The target was a bacterial transcriptional regulator of the ArsR family. Its site was a pair of strands, the loop joining them, and a neighbouring loop and helix.

Target sequence: MNEKELTSSFKALSCETRRKIIYLLKSKCLCAGDIAKHFELTGATISHHLKVLAEGNLITSKKVGLEIYYSLNIEKYNVLSRWFQFLNDIENFKEKGIK

The starting binder was a nanobody of 122 residues: QVQLQESGGGLVQAGGSLRLSCAASGNTDSIIATGWYRQAPGKEREFVASISSGDHTSYADSVKGRFTISRDNAKNTVYLQMNSLKPEDTAVYYCAVFLVSDMFSPDDFTYWGQGTQVTVSS

Residues are numbered sequentially along each chain, not by an antibody scheme. On the target, the strands carried T60 to V64, E67 and Y69 to L72, with G65 and L66 in the turn. The neighbouring loop held C29 and C31, and the helix held G33, D34 and K37. Every structure and every effect on binding described here was a computer prediction, not a measurement. Each mutant was built on, and compared with, the best design so far, called the template.

The first mutant combined S58N and Y59Q in CDR2 with S105P in CDR3. Binder S58 had rested against target E67, binder Y59 had grazed target L66, and the backbone of binder S105 had hydrogen-bonded to target K62. Our model estimated that the edits sharply diminished binding, and it could not place the mutant reliably. Proline lacks an amide hydrogen and restricts the backbone, so it may have disturbed the bond to K62, but the edits were not separated.

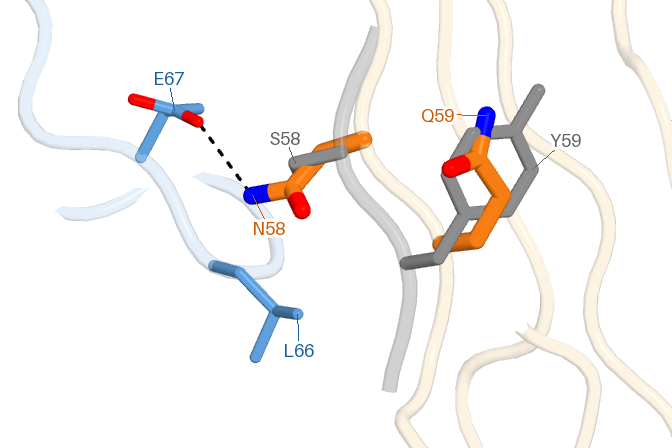
S58N and Y59Q are shown near target L66 and E67, with old side chains in gray, new ones in orange and target residues in blue. Only one of the repeated predictions is pictured each time, with dashes for its possible hydrogen bonds; the text follows the consensus of the predictions, so the two can differ.

S50R replaced a small CDR2 residue that had only brushed target E67. With this edit, predicted affinity fell steeply, and no dependable binding position emerged. A nearby glutamate can look like an invitation to add positive charge, but there was probably too little room for arginine.

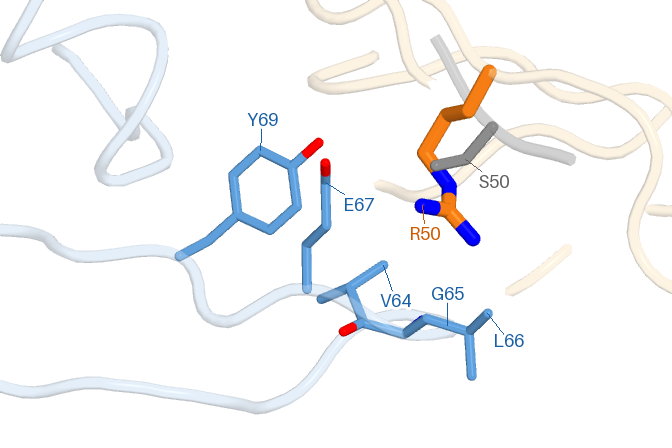
S50R is shown with target V64 to E67 and Y69.

M103F changed the CDR3 methionine that lay against target C29, T60, S61, K62, Y69 and Y70. With phenylalanine in place, the binder was expected to bind less well, and its placement became uncertain. Both residues are hydrophobic, but a rigid ring may have fitted these surroundings less easily than a flexible chain.

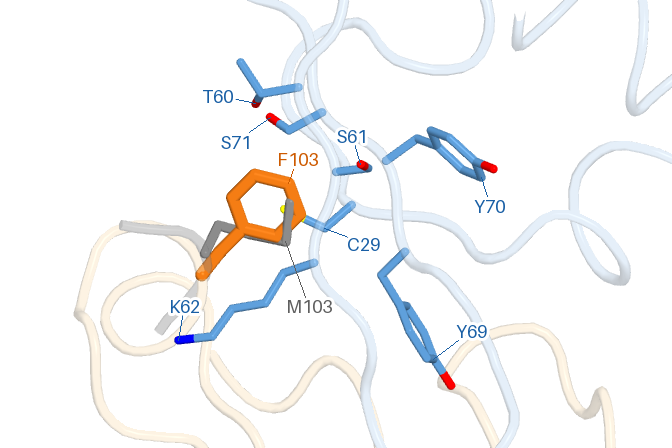
M103F is shown among target C29, T60 to K62 and Y69 to S71.

S50K returned to the binder serine at the edge of target E67. The model estimated that lysine greatly weakened binding, again without a trustworthy arrangement of the complex. Two long, positively charged residues had now fared alike, suggesting that any attraction to E67 could not pay for the extra bulk or for burying a charge.

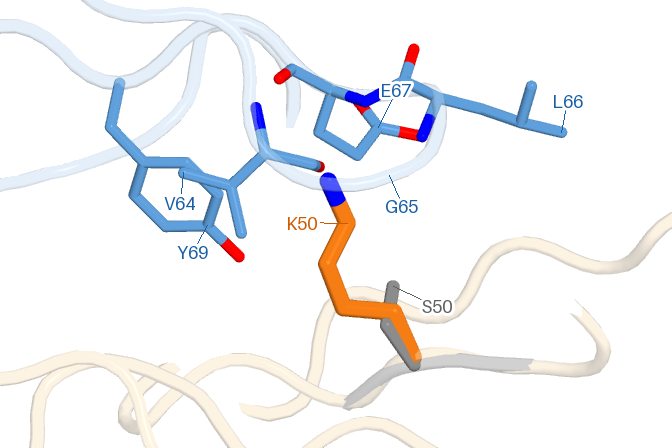
S50K, laid onto the template's pose, is shown with target V64 to E67 and Y69.

Y59N altered the CDR2 tyrosine that just reached target L66. Affinity was predicted to stay about where it was. The asparagine made the same marginal contact, so the ring apparently contributed little. The edit was not kept.

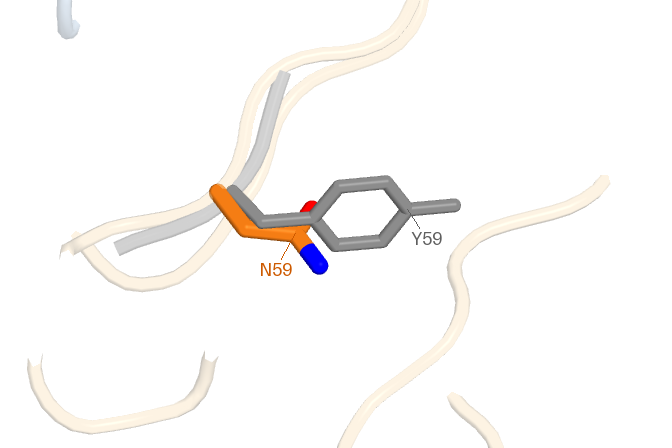
Y59N is shown with no target residue close enough to be drawn.

A33R replaced the CDR1 alanine that sat against target Y69. The resulting binder was expected to bind far worse, and no credible docking was found. Where a methyl group already reached the target's ring, a long charged side chain probably had nowhere to go.

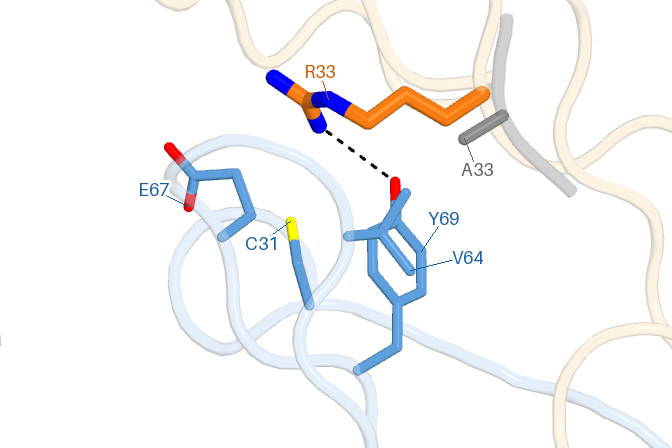
A33R is shown with target C31, V64, E67 and Y69.

D102W changed a CDR3 residue whose backbone hydrogen-bonded to target K62. Our model estimated a large loss of binding and left the mutant's position unresolved. A backbone bond does not guarantee that the side chain is free to vary: tryptophan may have crowded the site or reshaped the loop, and it removed a negative charge near the lysine.

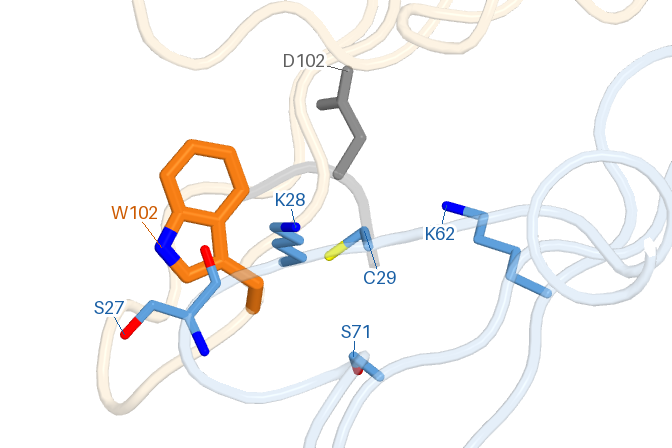
D102W, laid onto the template's pose, is shown with target S27 to C29, K62 and S71.

The next mutant carried S52H in CDR2 with P106Q and D107E in CDR3. Binder S52 had hydrogen-bonded to target D34 and leaned on target Y69. Binder P106 had skimmed target K62, to which binder D107 made a backbone hydrogen bond. Predicted affinity dropped heavily, and the complex could not be modelled with confidence. Histidine may have been too large for the serine's place, or losing proline may have loosened CDR3; the result did not distinguish these.

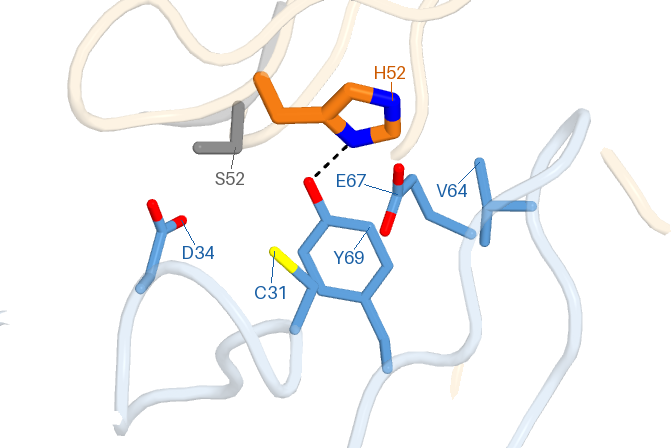
S52H is shown with target C31, D34, V64, E67 and Y69.

I32V removed one carbon from a CDR1 side chain that touched target C29. With valine there, the binder was predicted to bind better. V32 kept the C29 contact and also met target Y69, perhaps because a shorter branched residue let CDR1 settle more comfortably. This mutant became the template.

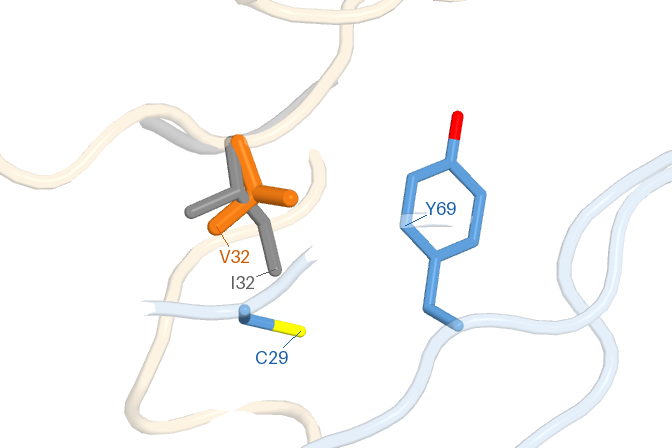
I32V is shown with target C29 and Y69.

V32I then came together with F98L and M103F in CDR3. Binder V32 had touched target C29 and Y69, and binder F98 had covered target K62, V64 and Y69. Binder M103 still lay among target C29, T60 to K62, Y69 and Y70. The model estimated that the combination diminished binding. I32 retained valine's partners, so reaching Y69 could not by itself explain valine's earlier advantage. L98 lost Y69, while F103 gave up T60 and reached target S71. Undoing the valine edit may have cost something, but no edit could be blamed individually.

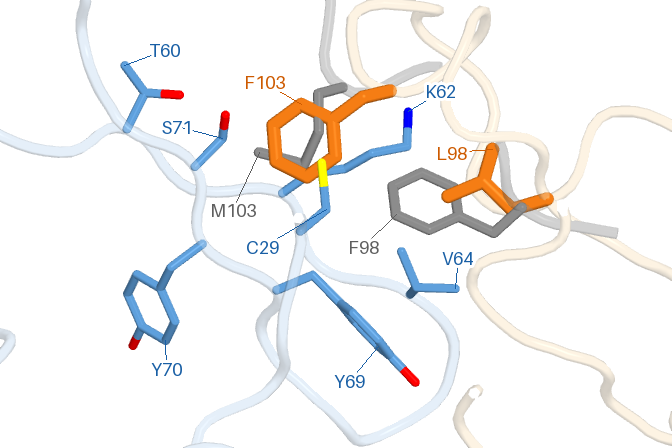
M103F and F98L are shown with target C29, T60, K62, V64 and Y69 to S71.

V32R changed the same binder valine beside target C29 and Y69. In this case predicted affinity decreased greatly, with no convincing placement on the target. A cysteine and an aromatic ring offered a largely nonpolar surface, which probably suited a compact hydrophobe better than a long, charged residue.

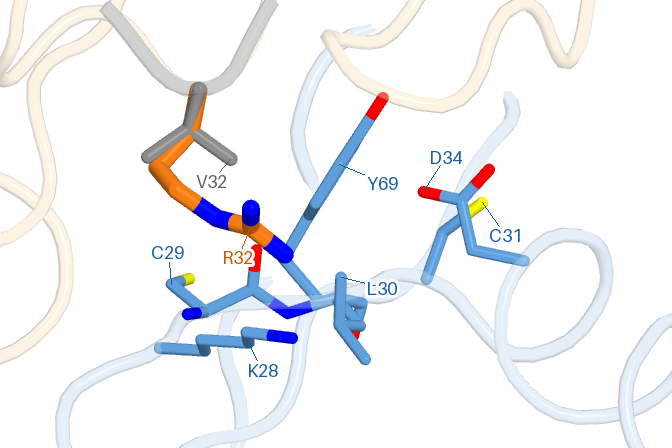
V32R, laid onto the template's pose, is shown with target K28 to C31, D34 and Y69.

M103T shortened the binder methionine that spanned target C29, T60 to K62, Y69 and Y70. With threonine in place, the binder was expected to bind much worse. T103 held no consistent contact with the target. Binder F98 also came away from target K62 and Y69, and binder D102 lost its backbone bond to K62. A large side chain at 103 therefore seemed to anchor the surrounding loop.

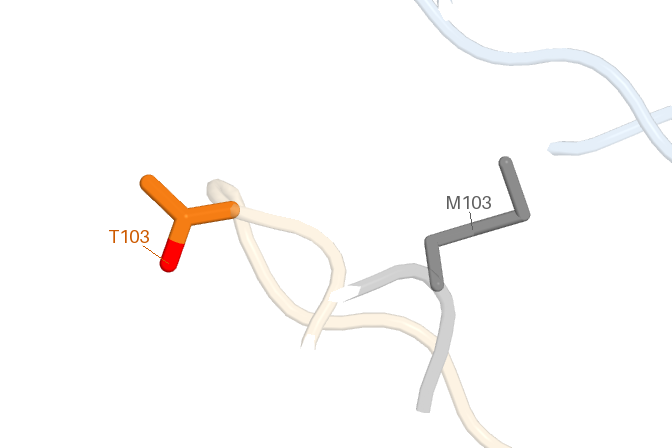
M103T is shown with the old binder laid onto the new pose and no target residue near enough to draw.

Another mutant joined G54K and D55W in CDR2 to D102W in CDR3. The backbone of binder G54 had hydrogen-bonded to target K37, binder D55 had lightly touched target D34 and K37, and the backbone of binder D102 had bonded to target K62. Our model estimated that binding was severely reduced and gave no reliable complex. D102W had been enough to do that alone in the earlier template, so little could be learned about the CDR2 edits, although a lysine beside K37 might have been repelled.

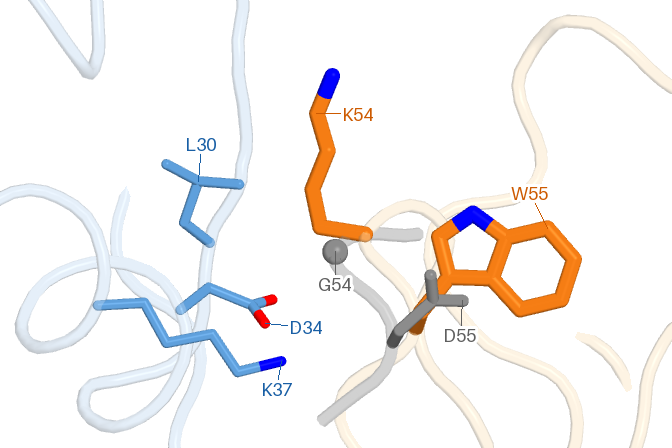
G54K and D55W are shown with target L30, D34 and K37.

F109Y added a hydroxyl to the CDR3 ring resting on target V64. Affinity was predicted to increase. Y109 kept that contact, and its binder neighbour D108 now pressed against V64 too. No hydrogen bond from the hydroxyl to the target appeared, so a small adjustment of the loop was a possible explanation. F109Y joined I32V in the template.

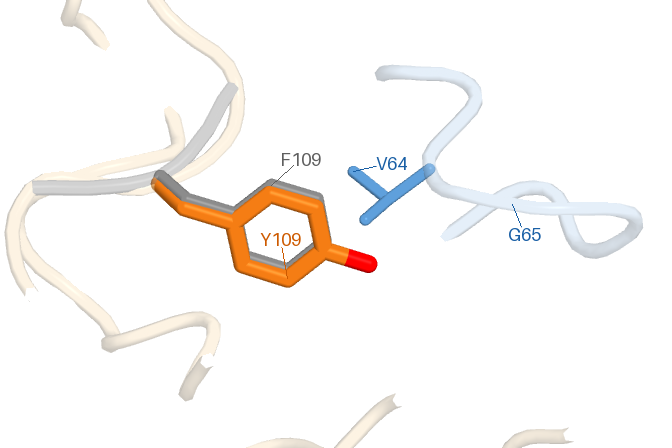
F109Y is shown with target V64 and G65.

A33V was next combined with F98L and M103F. Binder A33 had touched target Y69, binder F98 had lain across target K62, V64 and Y69, and binder M103 had occupied its usual place among target C29, T60 to K62, Y69 and Y70. With these edits, the binder was expected to bind better, and all three entered the template.

V33 reached both V64 and Y69 on the target, while L98 made only glancing contact with K62 and V64. F103 kept all of methionine's partners and added target S71 and a backbone hydrogen bond to K62. Binder V100 gained a contact with target C29 that the template had lacked. Against that, binder D102 lost its backbone bond to K62, and binder D108 lost both a salt bridge to K62 and its V64 contact. Growth at 33 may have compensated for shrinkage at 98 and helped the ring at 103 to seat. However, the earlier F98L and M103F combination also differed at 32 and 109, so A33V could not take sole credit.

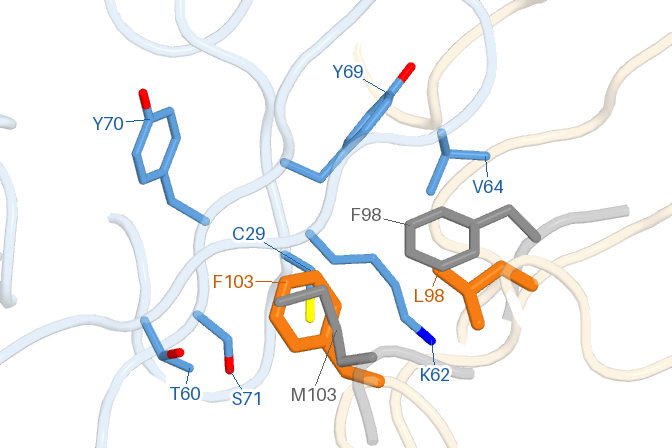
M103F and F98L are shown among target C29, T60, K62, V64 and Y69 to S71.

V32A, D55G and F103M followed together. Binder V32 had touched target C29 and Y69, and binder D55 had been at the fringe of target D34 and K37. Binder F103 had contacted target C29, T60 to K62 and Y69 to S71, with a backbone bond to K62. The model estimated that binding fell a long way. A32 no longer reached Y69, binder V33 lost target V64, and G55 remained marginal. M103 kept the ring's neighbours but not its backbone bond, while binder D102 regained its bond to K62 and binder V100 met target K28. Looser hydrophobic packing was a plausible cause, though glycine could also have made CDR2 more mobile.

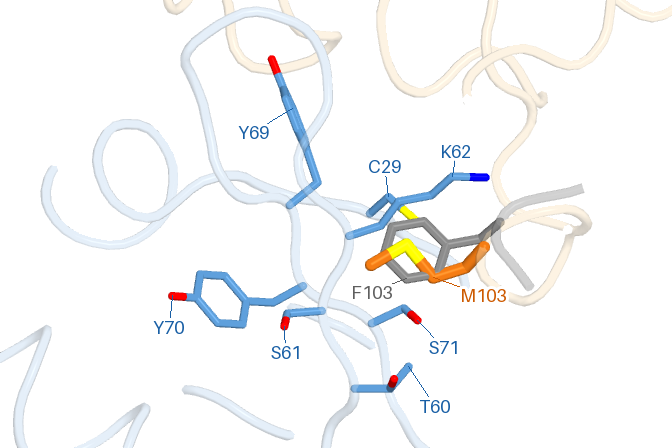
F103M is shown with target C29, T60 to K62 and Y69 to S71.

V100K replaced the CDR3 valine lying against target C29. Predicted affinity stayed essentially level, and the edit was not kept. K100 touched target S27 and C29 and hydrogen-bonded to the backbone of target K26 and S27. Those bonds may only have repaid the cost of stripping water from the lysine and fixing its flexible chain.

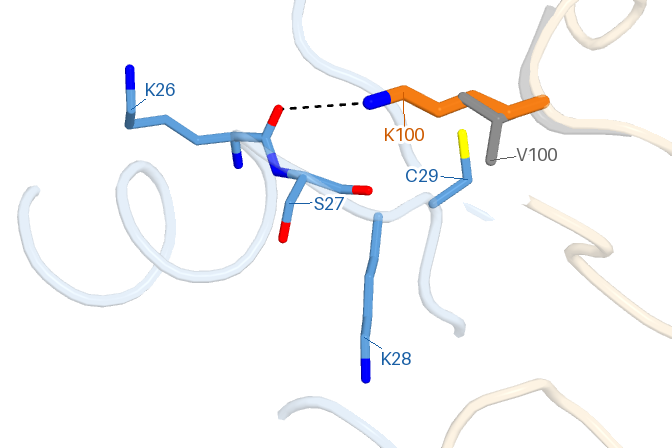
V100K is shown with target K26 to C29.

H56Q in CDR2 was combined with L98P and V100A in CDR3. Binder H56 had lain against target C31, G33 and E67 and hydrogen-bonded to E67. Binder L98 had only skirted target K62 and V64, and binder V100 had touched target C29. With these edits, the binder was expected to bind far more weakly, and no secure placement was found. Glutamine may have been a poor substitute for the histidine ring, or proline may have distorted the base of CDR3, but neither was tested alone.

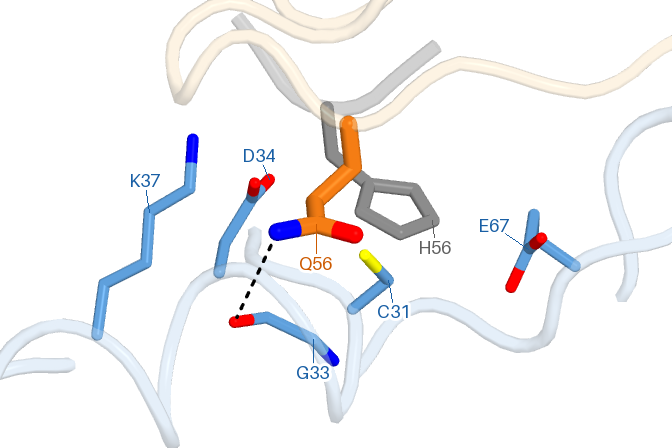
H56Q is shown with target C31, G33, D34, K37 and E67.

The best design overall carried I32V, A33V, F98L, M103F and F109Y. It was predicted to bind far better than the starting nanobody, although confidence in its modelled interface was only moderate.

Final sequence: QVQLQESGGGLVQAGGSLRLSCAASGNTDSIVVTGWYRQAPGKEREFVASISSGDHTSYADSVKGRFTISRDNAKNTVYLQMNSLKPEDTAVYYCAVLLVSDFFSPDDYTYWGQGTQVTVSS

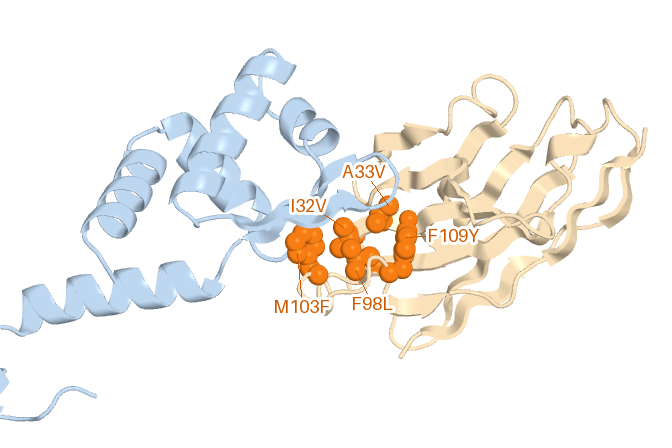
The final complex is shown with the target in pale blue, the binder in pale orange and the side chains that differ from the start as orange spheres.

For this target, the predictions favored close hydrophobic packing around its C29, V64 and Y69. Binder position 103 needed a large nonpolar side chain: methionine served at first, and phenylalanine was favored only alongside V33 and L98 in a template containing V32 and Y109. Compact valines suited binder positions 32 and 33, and tyrosine was preferred to phenylalanine at 109, over target V64.

Polar contacts framed this core. In the best design, the backbones of binder F103, S105 and D107 bonded to target K62, while binder S52, G54 and H56 bonded to target D34, K37 and E67, respectively. Binder F47, S58 and F104 added packing against target G65 and L66, E67, and T60, respectively. Apart from 103, these positions were changed only in groups or not at all, so keeping them was the cautious choice. Binder positions 59 and 100 accepted asparagine and lysine, respectively, without predicted gain. The predictions argued against arginine at binder 32, 33 or 50, lysine at 50, tryptophan at 102 and threonine at 103 and, less directly, against new prolines in CDR3.